The target was gamma-glutamylcyclotransferase from Paenibacillaceae.

Target sequence: MSEAGTGEEVLNGSRRRMAGLHRIFVYGSLLPGLENAGLLWPFARSEPQTGAVIGRLVVAEGYPALVPPRPDAPSVRRVRGLWTLVDRETLRRLDRLEEYFGPEEDNDYERVRVRDADRRDLQGWAYVWPDDRGRPDAGVDWWPDAPPGPRPAD

Starting minibinder sequence: MKRIYFESENFPGYIIILEYDPERGEYQYSELGSDFWFVYDSYEAAIKMIEKRYGIVEKEEEE

Backbone model:
Amino acid sequence: MSEAGTGEEVLNGSRRRMAGLHRIFVYGSLLPGLENAGLLWPFARSEPQTGAVIGRLVVAEGYPALVPPRPDAPSVRRVRGLWTLVDRETLRRLDRLEEYFGPEEDNDYERVRVRDADRRDLQGWAYVWPDDRGRPDAGVDWWPDAPPGPRPAD
Amino acid sequence: MKRIYFESENFPGYIIILEYDPERGEYQYSELGSDFWFVYDSYEAAIKMIEKRYGIVEKEEEE
């Protein structure tokens, strides 16, 4: 007797498969009203859906980076964001923005799979840093609430 | 090979899960209970990063 068909309801839903679509979680400059929103939302294939990921935000030169909890310092902190669906062309555009060139490449952000903190069947891609790189904590769970950083030089 | 479990020497009591995703042809690893999966094209790349980050003692794989 074969293993129970775990995940078949997700994999077997060709009508629900969102053919050629990728789910993404955004939490920083791609959020509506922020500086890179125009690269995403005009091309999004679904309404934004609020969500969260267990982790923390650090400040990366005026941008946020989502960082997973460290194994030696457990965290229950949350990072709030939005889920949406995008096609492959949009995903490639976001890869270029985040300087993700593929697995094993010399990347700035890594594109990894994450799961929503509350809706445990909700997963998709996010652009993260695997560690905090020594950067300071943002002090917020919602990036738009972060205090403005130092003003950019003119 | 479905899943390989590693014990971390750097973080006692932590378990790392390495698995192959046949739908994408990719390897991924996570800490047990983690909501993050780091994705690589090859077993060797994933193992290198797991060893670098966690200081692993390789467990017997399940066959």

All structures and binding effects here were predicted by a model, and experiments might show something different.

The first design changed binder phenylalanine 38 to leucine and aspartate 41 to proline, a pair best thought of as a large downgrade to predicted binding. Phe38, on the binder's fourth strand, had rested against target Val112 and Pro130, while Asp41, in the following loop, only grazed target Pro103. The variant could not be placed reliably on the target. Losing the aromatic ring or constraining the loop with proline could each have been responsible. The starting sequence remained the baseline.

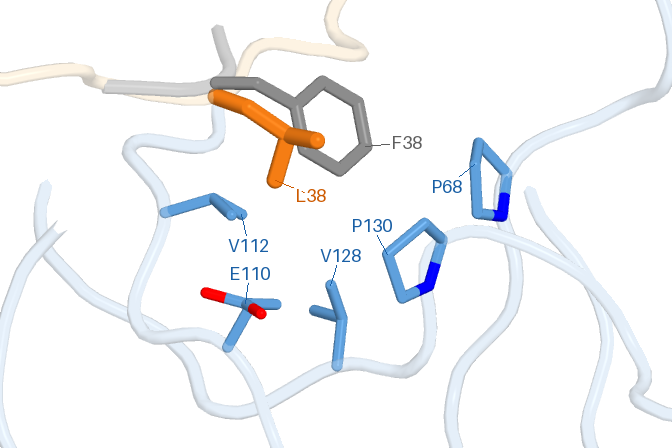
Phenylalanine 38 to leucine, laid onto the earlier pose, with the old side chain gray, the new one orange, and target residues including Val112 and Pro130 blue. Dashes in these pictures mark polar contacts in a single prediction; the text follows the consensus of the predictions, so the two can differ.

Once binder phenylalanine 38 was mutated to tryptophan, predicted affinity was essentially unchanged. The larger ring kept the contact with target Val112 and traded Pro130 for Pro68, while binder Phe36 lost its contact with target Val128. This nonpolar patch apparently had room for a bigger aromatic group without rewarding it, and Phe38 was retained.

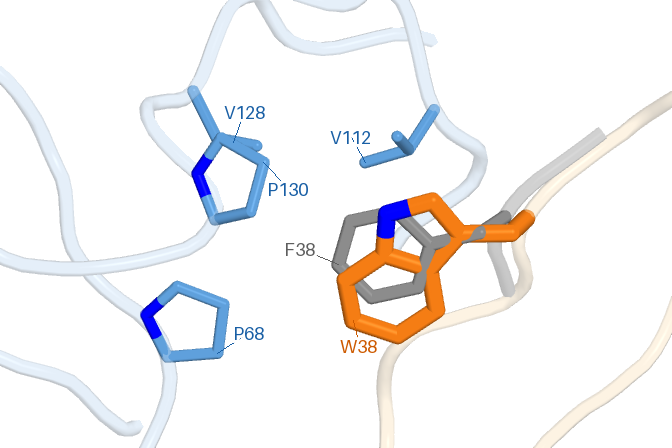
Phenylalanine 38 to tryptophan among target Pro68, Val112, Val128 and Pro130.

Mutating binder arginine 53 to isoleucine likely made a much looser binder than the baseline, according to the prediction. Arg53, on the helix, had only brushed target Pro130, yet with isoleucine there the model found no dependable binding arrangement. So light a contact did not explain so large an effect. The mutation was dropped.

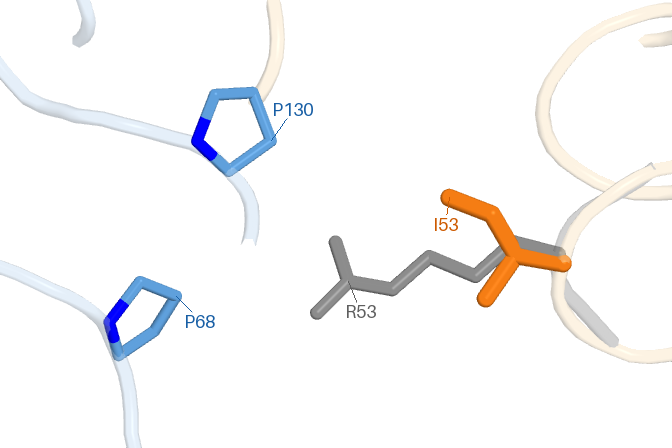
Arginine 53 to isoleucine, laid onto the earlier pose, near target Pro68 and Pro130.

The next design combined binder glutamate 19 to arginine with aspartate 41 to asparagine, and its predicted binding was stronger than the baseline's. Position 19, on the second strand, had no stable target contact with either side chain, and Asn41 skimmed target Pro103 as Asp41 had. Binder Phe36 gained packing against target Val67 and Val112. Meanwhile, binder Glu31 stopped packing against target Pro71, binder Trp37 did likewise with target Arg113, and binder Asp35 lost its backbone hydrogen bond to target Arg115.

Removing a negative charge near target Glu104 may have helped, but the mutations were not tested separately. Both were carried into the new baseline.

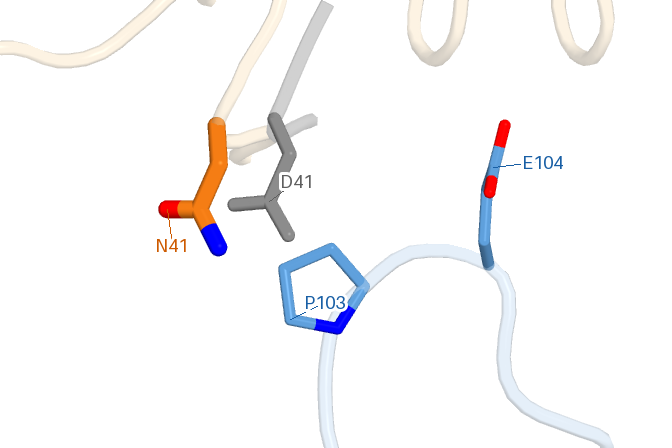
Aspartate 41 to asparagine beside target Pro103 and Glu104.

As for phenylalanine 11 to tyrosine, the binder ended up binding about as well as before in the model. Neither ring at this loop position held a lasting target contact, so the added hydroxyl had no evident partner there. The salt bridge from binder Asp35 to target Arg115 disappeared at no apparent cost. The baseline stayed as it was.

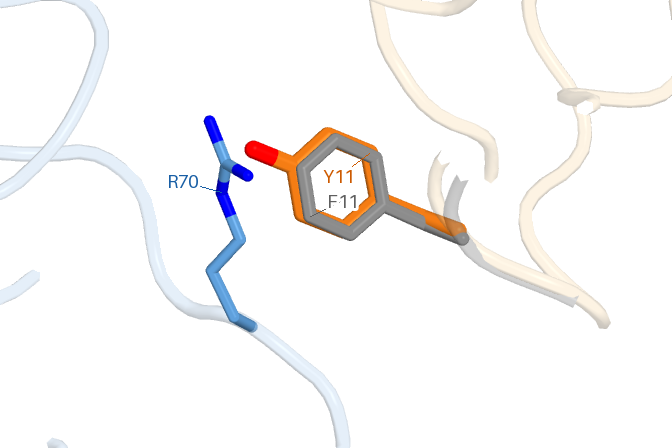
Phenylalanine 11 to tyrosine, shown with target Arg70.

Taken alone, binder glutamate 26 to glutamine gave a design expected to bind about as tightly as the baseline. Glu26, on the third strand, had formed a salt bridge with target Arg113, whereas the neutral amide only grazed target Pro103 and Trp125. Binder Arg24 gained packing against target Trp125, binder Tyr40 shifted from target Pro103 to Glu104, and binder Asn41 settled against that proline. These contacts may have offset the lost charge pair. The mutation was not kept.

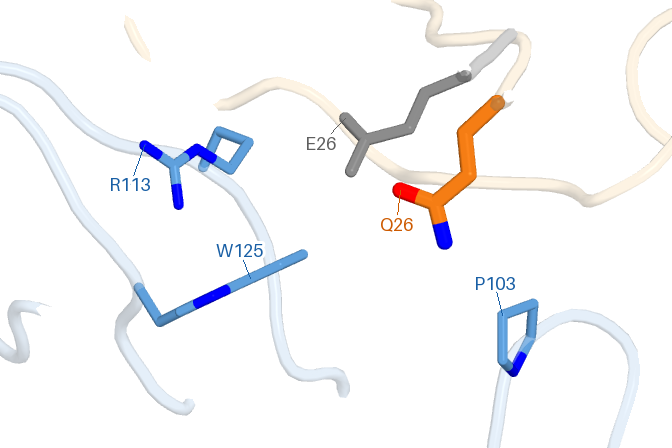
Glutamate 26 to glutamine with target Pro103, Arg113 and Trp125.

Binder tryptophan 37 to glutamate, together with arginine 53 to isoleucine, amounted to a large downgrade in predicted binding. Trp37, on the fourth strand, had joined target Arg113 through a hydrogen bond between their backbones. The variant bound in a different pose, where Glu37 formed a salt bridge with that arginine and lay against target Trp125. Ile53 touched target Val112 as well as Pro130, where Arg53 had rested. Plausible new contacts evidently did not make up for the original arrangement, and both mutations were discarded.

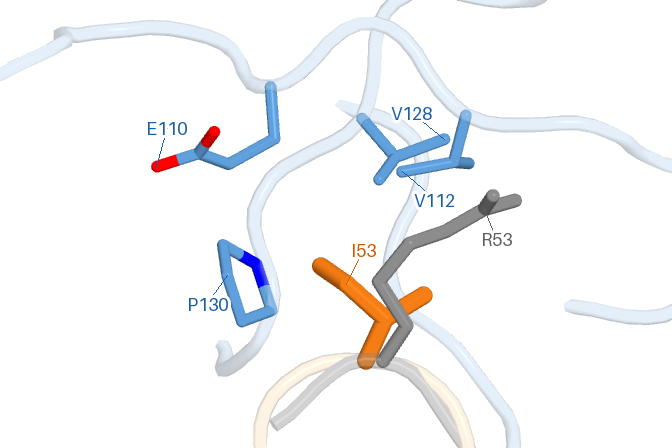
Arginine 53 to isoleucine, with the old binder laid onto the new pose, near target Glu110, Val112, Val128 and Pro130.

With binder arginine 24 to glutamate in the sequence, computed affinity stayed about the same. In its loop, Arg24 had lain against target Arg113, putting like charges close together. Glu24 instead formed salt bridges with target Arg15 and Arg113. Binder Tyr40 moved from target Pro103 to Glu104, binder Asn41 gained contacts with both, and binder Phe36 lost target Val112. The better charge match brought no net benefit, perhaps because water competes well for surface charges, and Arg24 stayed.

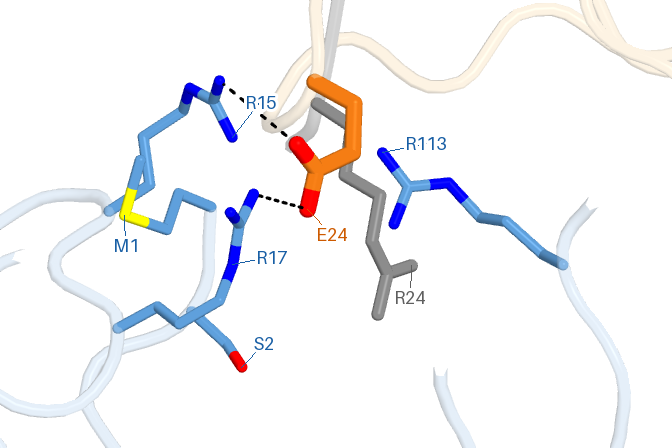
Arginine 24 to glutamate near target Arg15, Arg17 and Arg113.

Binder aspartate 35 to serine plus phenylalanine 36 to isoleucine likely loosened binding relative to the baseline, as modelled. Both sat in the loop before the fourth strand. Asp35 had formed salt bridges with target Arg115 and Arg120, while the uncharged serine made only glancing contacts. Phe36 had reached across target Val53, Gly55, Leu66, Val67, Pro68, Val112, Val114 and Val128, of which isoleucine kept Pro68, Val112 and Val114. This design alone could not separate lost charge pairing from reduced packing, and it was set aside.

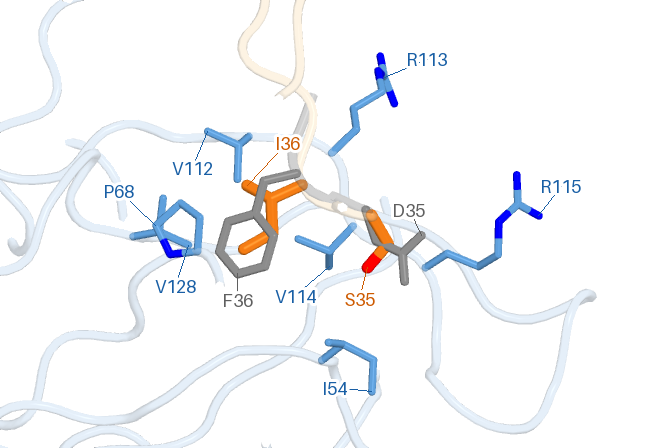
Phenylalanine 36 to isoleucine and aspartate 35 to serine, with target residues including Pro68, Val112, Val114 and Arg115.

Another design paired binder phenylalanine 36 to glycine with alanine 45 to histidine, and its predicted binding was far weaker than the baseline's. No trustworthy pose emerged. Glycine removed the side chain that had covered the target's hydrophobic patch and probably made the loop more flexible. Histidine added bulk on the helix where the small Ala45 had met target Glu104. Either could have disrupted the interface, and neither was kept.

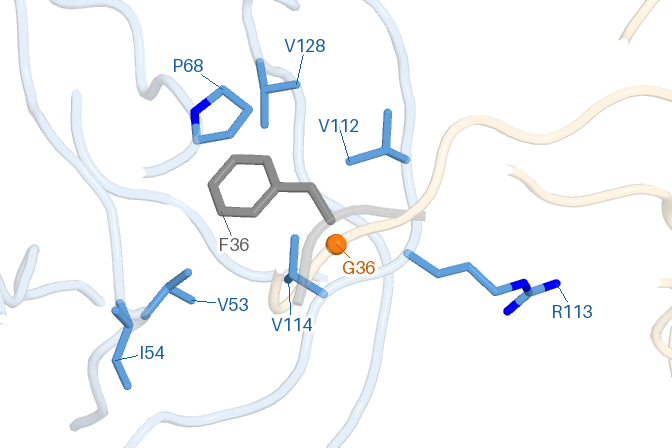
Phenylalanine 36 to glycine, laid onto the earlier pose, with target residues including Val53, Pro68, Val112 and Val128.

With tyrosine 14 to leucine, the binder ended up binding worse in the prediction. Tyr14 had reached from a loop to lie against target Pro71 and Asp72, but leucine scarcely met Pro71. Binder Phe11 and Glu31 picked up contacts on that target loop, while binder Arg24, Glu26 and Asp35 lost interactions with target Arg113 or Arg115. Flat aromatic rings stack well on proline, which may explain why a branched side chain was a poor substitute. Tyr14 was retained.

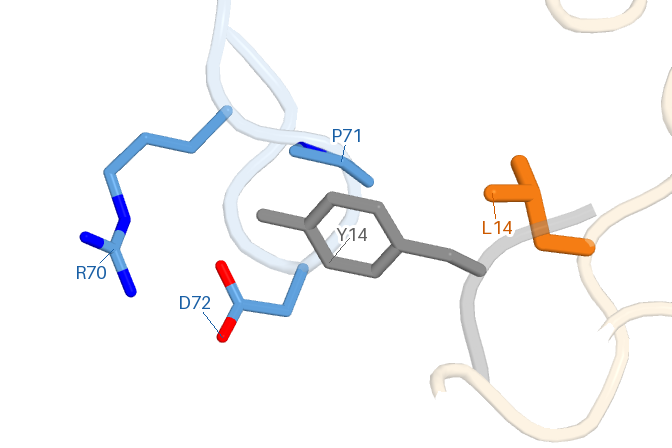
Tyrosine 14 to leucine beside target Arg70, Pro71 and Asp72.

On its own, binder phenylalanine 36 to isoleucine gave a design expected to bind more tightly than the baseline. Isoleucine narrowed the ring's broad footprint to target Pro68 and Val112. Binder Tyr40 gained packing against target Glu104, and binder Asp35 lost its salt bridge to target Arg120. A compact hydrophobic group may have fitted with less strain, although the contacts did not show why it did better.

Ile36 entered the baseline. Because the same mutation had fared worse alongside aspartate 35 to serine, the serine was the probable liability in that pair.

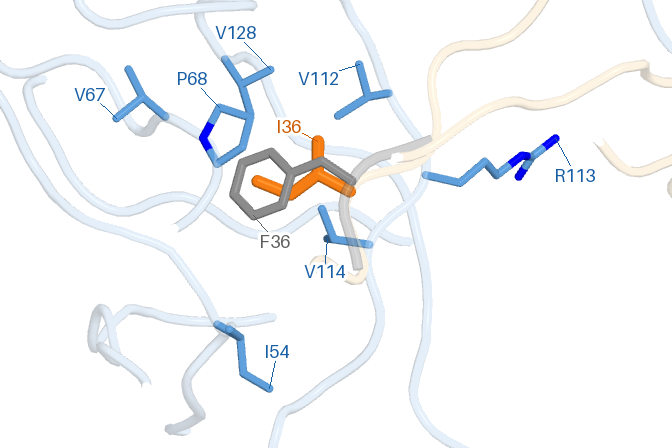
Phenylalanine 36 to isoleucine among target residues including Val67, Pro68, Val112 and Val114.

Binder glycine 33 to tryptophan could be regarded as a neutral mutation for predicted binding. Gly33, in a loop, had made faint contact with target Ile54 and Pro69, and tryptophan made similarly faint contact with target Pro69 and Pro71. Binder Tyr40 also lost its packing against target Pro103. The large ring seemed to find no pocket to fill, and it was not adopted.

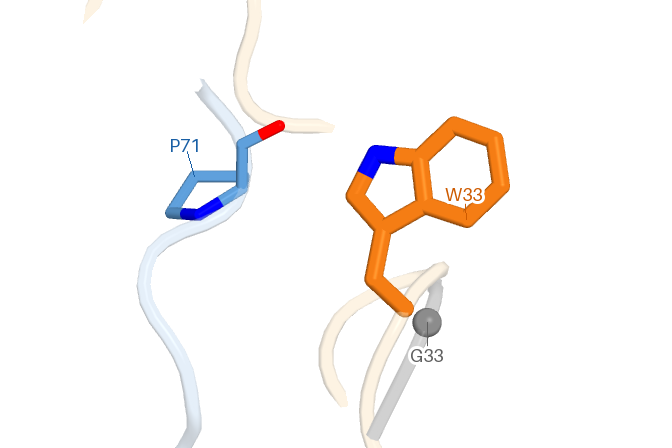
Glycine 33 to tryptophan near target Pro71.

Once binder isoleucine 17 to glutamate and isoleucine 36 to phenylalanine were both in place, predicted affinity was lower. Position 17, on the second strand, made no persistent target contact in either form. The restored Phe36 spread over the hydrophobic patch again, and binder Asp35 regained its backbone hydrogen bond to target Arg115 and its salt bridge to Arg120, though binder Ser34 lost target Pro69. The result fitted the earlier preference for Ile36, but a charge at position 17 might also have unsettled the binder's sheet. Neither mutation was carried forward.

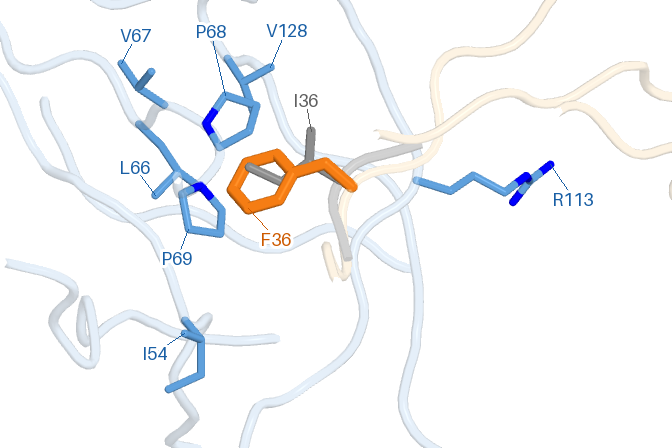
Isoleucine 36 to phenylalanine with target residues including Leu66, Val67, Pro68 and Val128.

Binder serine 8 to alanine with phenylalanine 11 to tyrosine likely made the modelled binding neither tighter nor looser. Position 8, on the first strand, and position 11, in the loop after it, lacked consistent target contacts before and after. Removing one hydroxyl and adding another there seemed to matter little, and the baseline was unchanged.

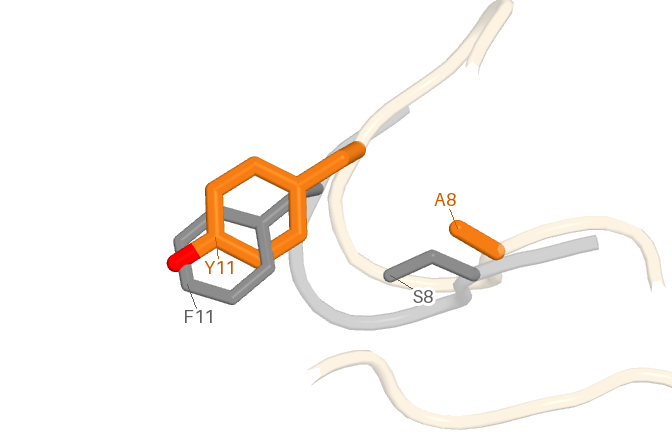
Phenylalanine 11 to tyrosine and serine 8 to alanine, with no target residue close enough to draw.

For the design carrying binder serine 42 to threonine, computed binding was on par with the baseline. Neither residue at this loop position engaged the target in a sustained way, so the extra methyl group presumably had nothing to press against. Ser42 stayed.

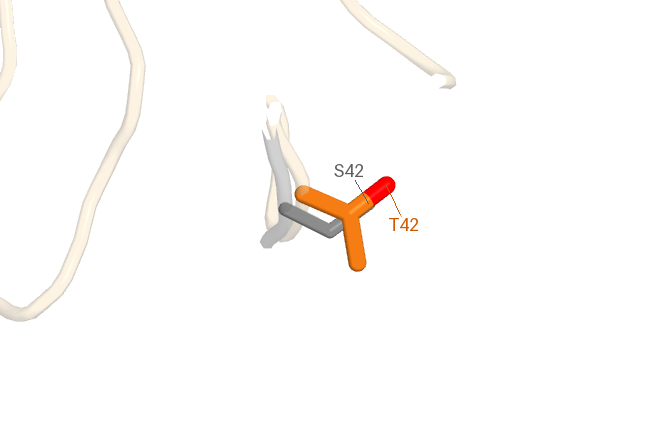
Serine 42 to threonine, with no target residue near enough to show.

As for tyrosine 14 to threonine combined with valine 57 to isoleucine, the binder ended up with worse predicted binding. Threonine only skimmed target Pro71, where the tyrosine had packed, and position 57, on the fifth strand, had no regular target contact either way. Binder Ile36, Phe38 and Asn41 gained packing against target Val114, Pro68 and Pro103, respectively, while binder Ser34 lost target Pro69. Given the earlier leucine result, the missing ring was the likelier cause, though it was not isolated here. Both mutations were dropped.

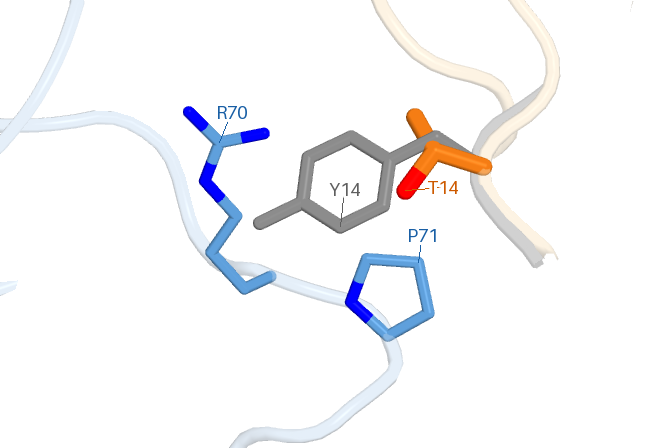
Tyrosine 14 to threonine beside target Arg70 and Pro71.

Taken together, binder phenylalanine 11 to tyrosine and glutamate 60 to isoleucine gave a design predicted to bind more tightly than the baseline. Neither position held a stable target contact before or after, so the contacts did not explain the gain. Tyr11 had been neutral in earlier designs, which pointed to Ile60 or to the combination. Isoleucine favors strands and might have steadied the binder's fifth strand, but it was never tested alone. Both mutations were kept.

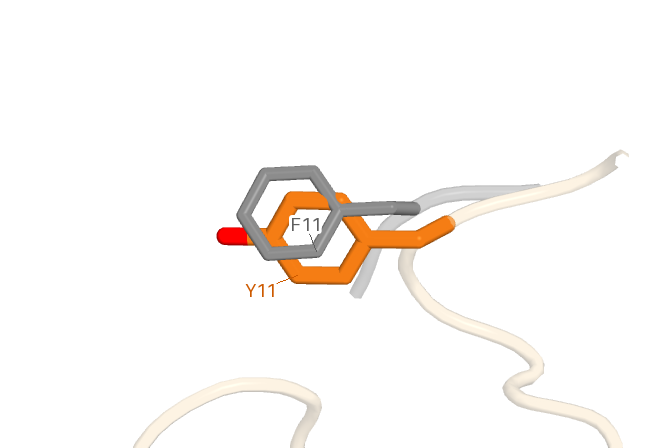
Phenylalanine 11 to tyrosine, with no target residue within drawing distance.

That design was the best overall, with a confidently modelled interface and far better predicted binding than the start. It carried glutamate 19 to arginine, aspartate 41 to asparagine, phenylalanine 36 to isoleucine, phenylalanine 11 to tyrosine and glutamate 60 to isoleucine.

Final sequence: MKRIYFESENYPGYIIILRYDPERGEYQYSELGSDIWFVYNSYEAAIKMIEKRYGIVEKIEEE

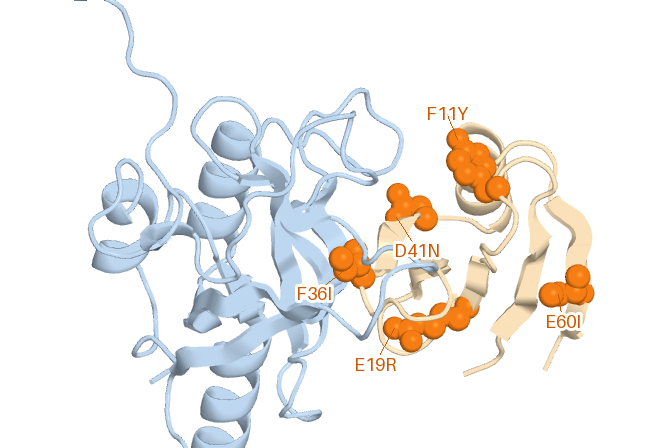
The whole final complex, with the target pale blue, the binder pale orange, and side chains that differ from the start as orange spheres.

The predictions favored a binder centered on its fourth strand and the preceding loop, with the backbone of binder Trp37 hydrogen bonded to that of target Arg113. They preferred a compact hydrophobic isoleucine at position 36, against target Pro68 and Val112, over a phenylalanine that touched more. Position 38 accepted phenylalanine or tryptophan, with the final Phe38 lying against target Glu110, Val112, Val128 and Pro130. Binder Val39 extended the interface to target Trp125, and binder Tyr40 and Ala45 met the target loop around Glu104.

Around that center, the predictions favored an aromatic tyrosine at binder position 14 against target Pro71, aspartate at 35 facing target Arg115, and arginine at 53, which in the final design hydrogen bonded to the backbone of target Pro130. Charge changes at binder positions 24 and 26 made little difference, whereas the paired mutations at 19 and 41 and at 11 and 60 helped despite little direct contact. The substitutions to avoid were isoleucine at 53, a smaller nonaromatic residue at 14 and probably serine at 35. Glycine at 36, glutamate at 17 or 37, leucine at 38, proline at 41 and histidine at 45 also warranted caution, although each appeared only as part of a disfavored pair.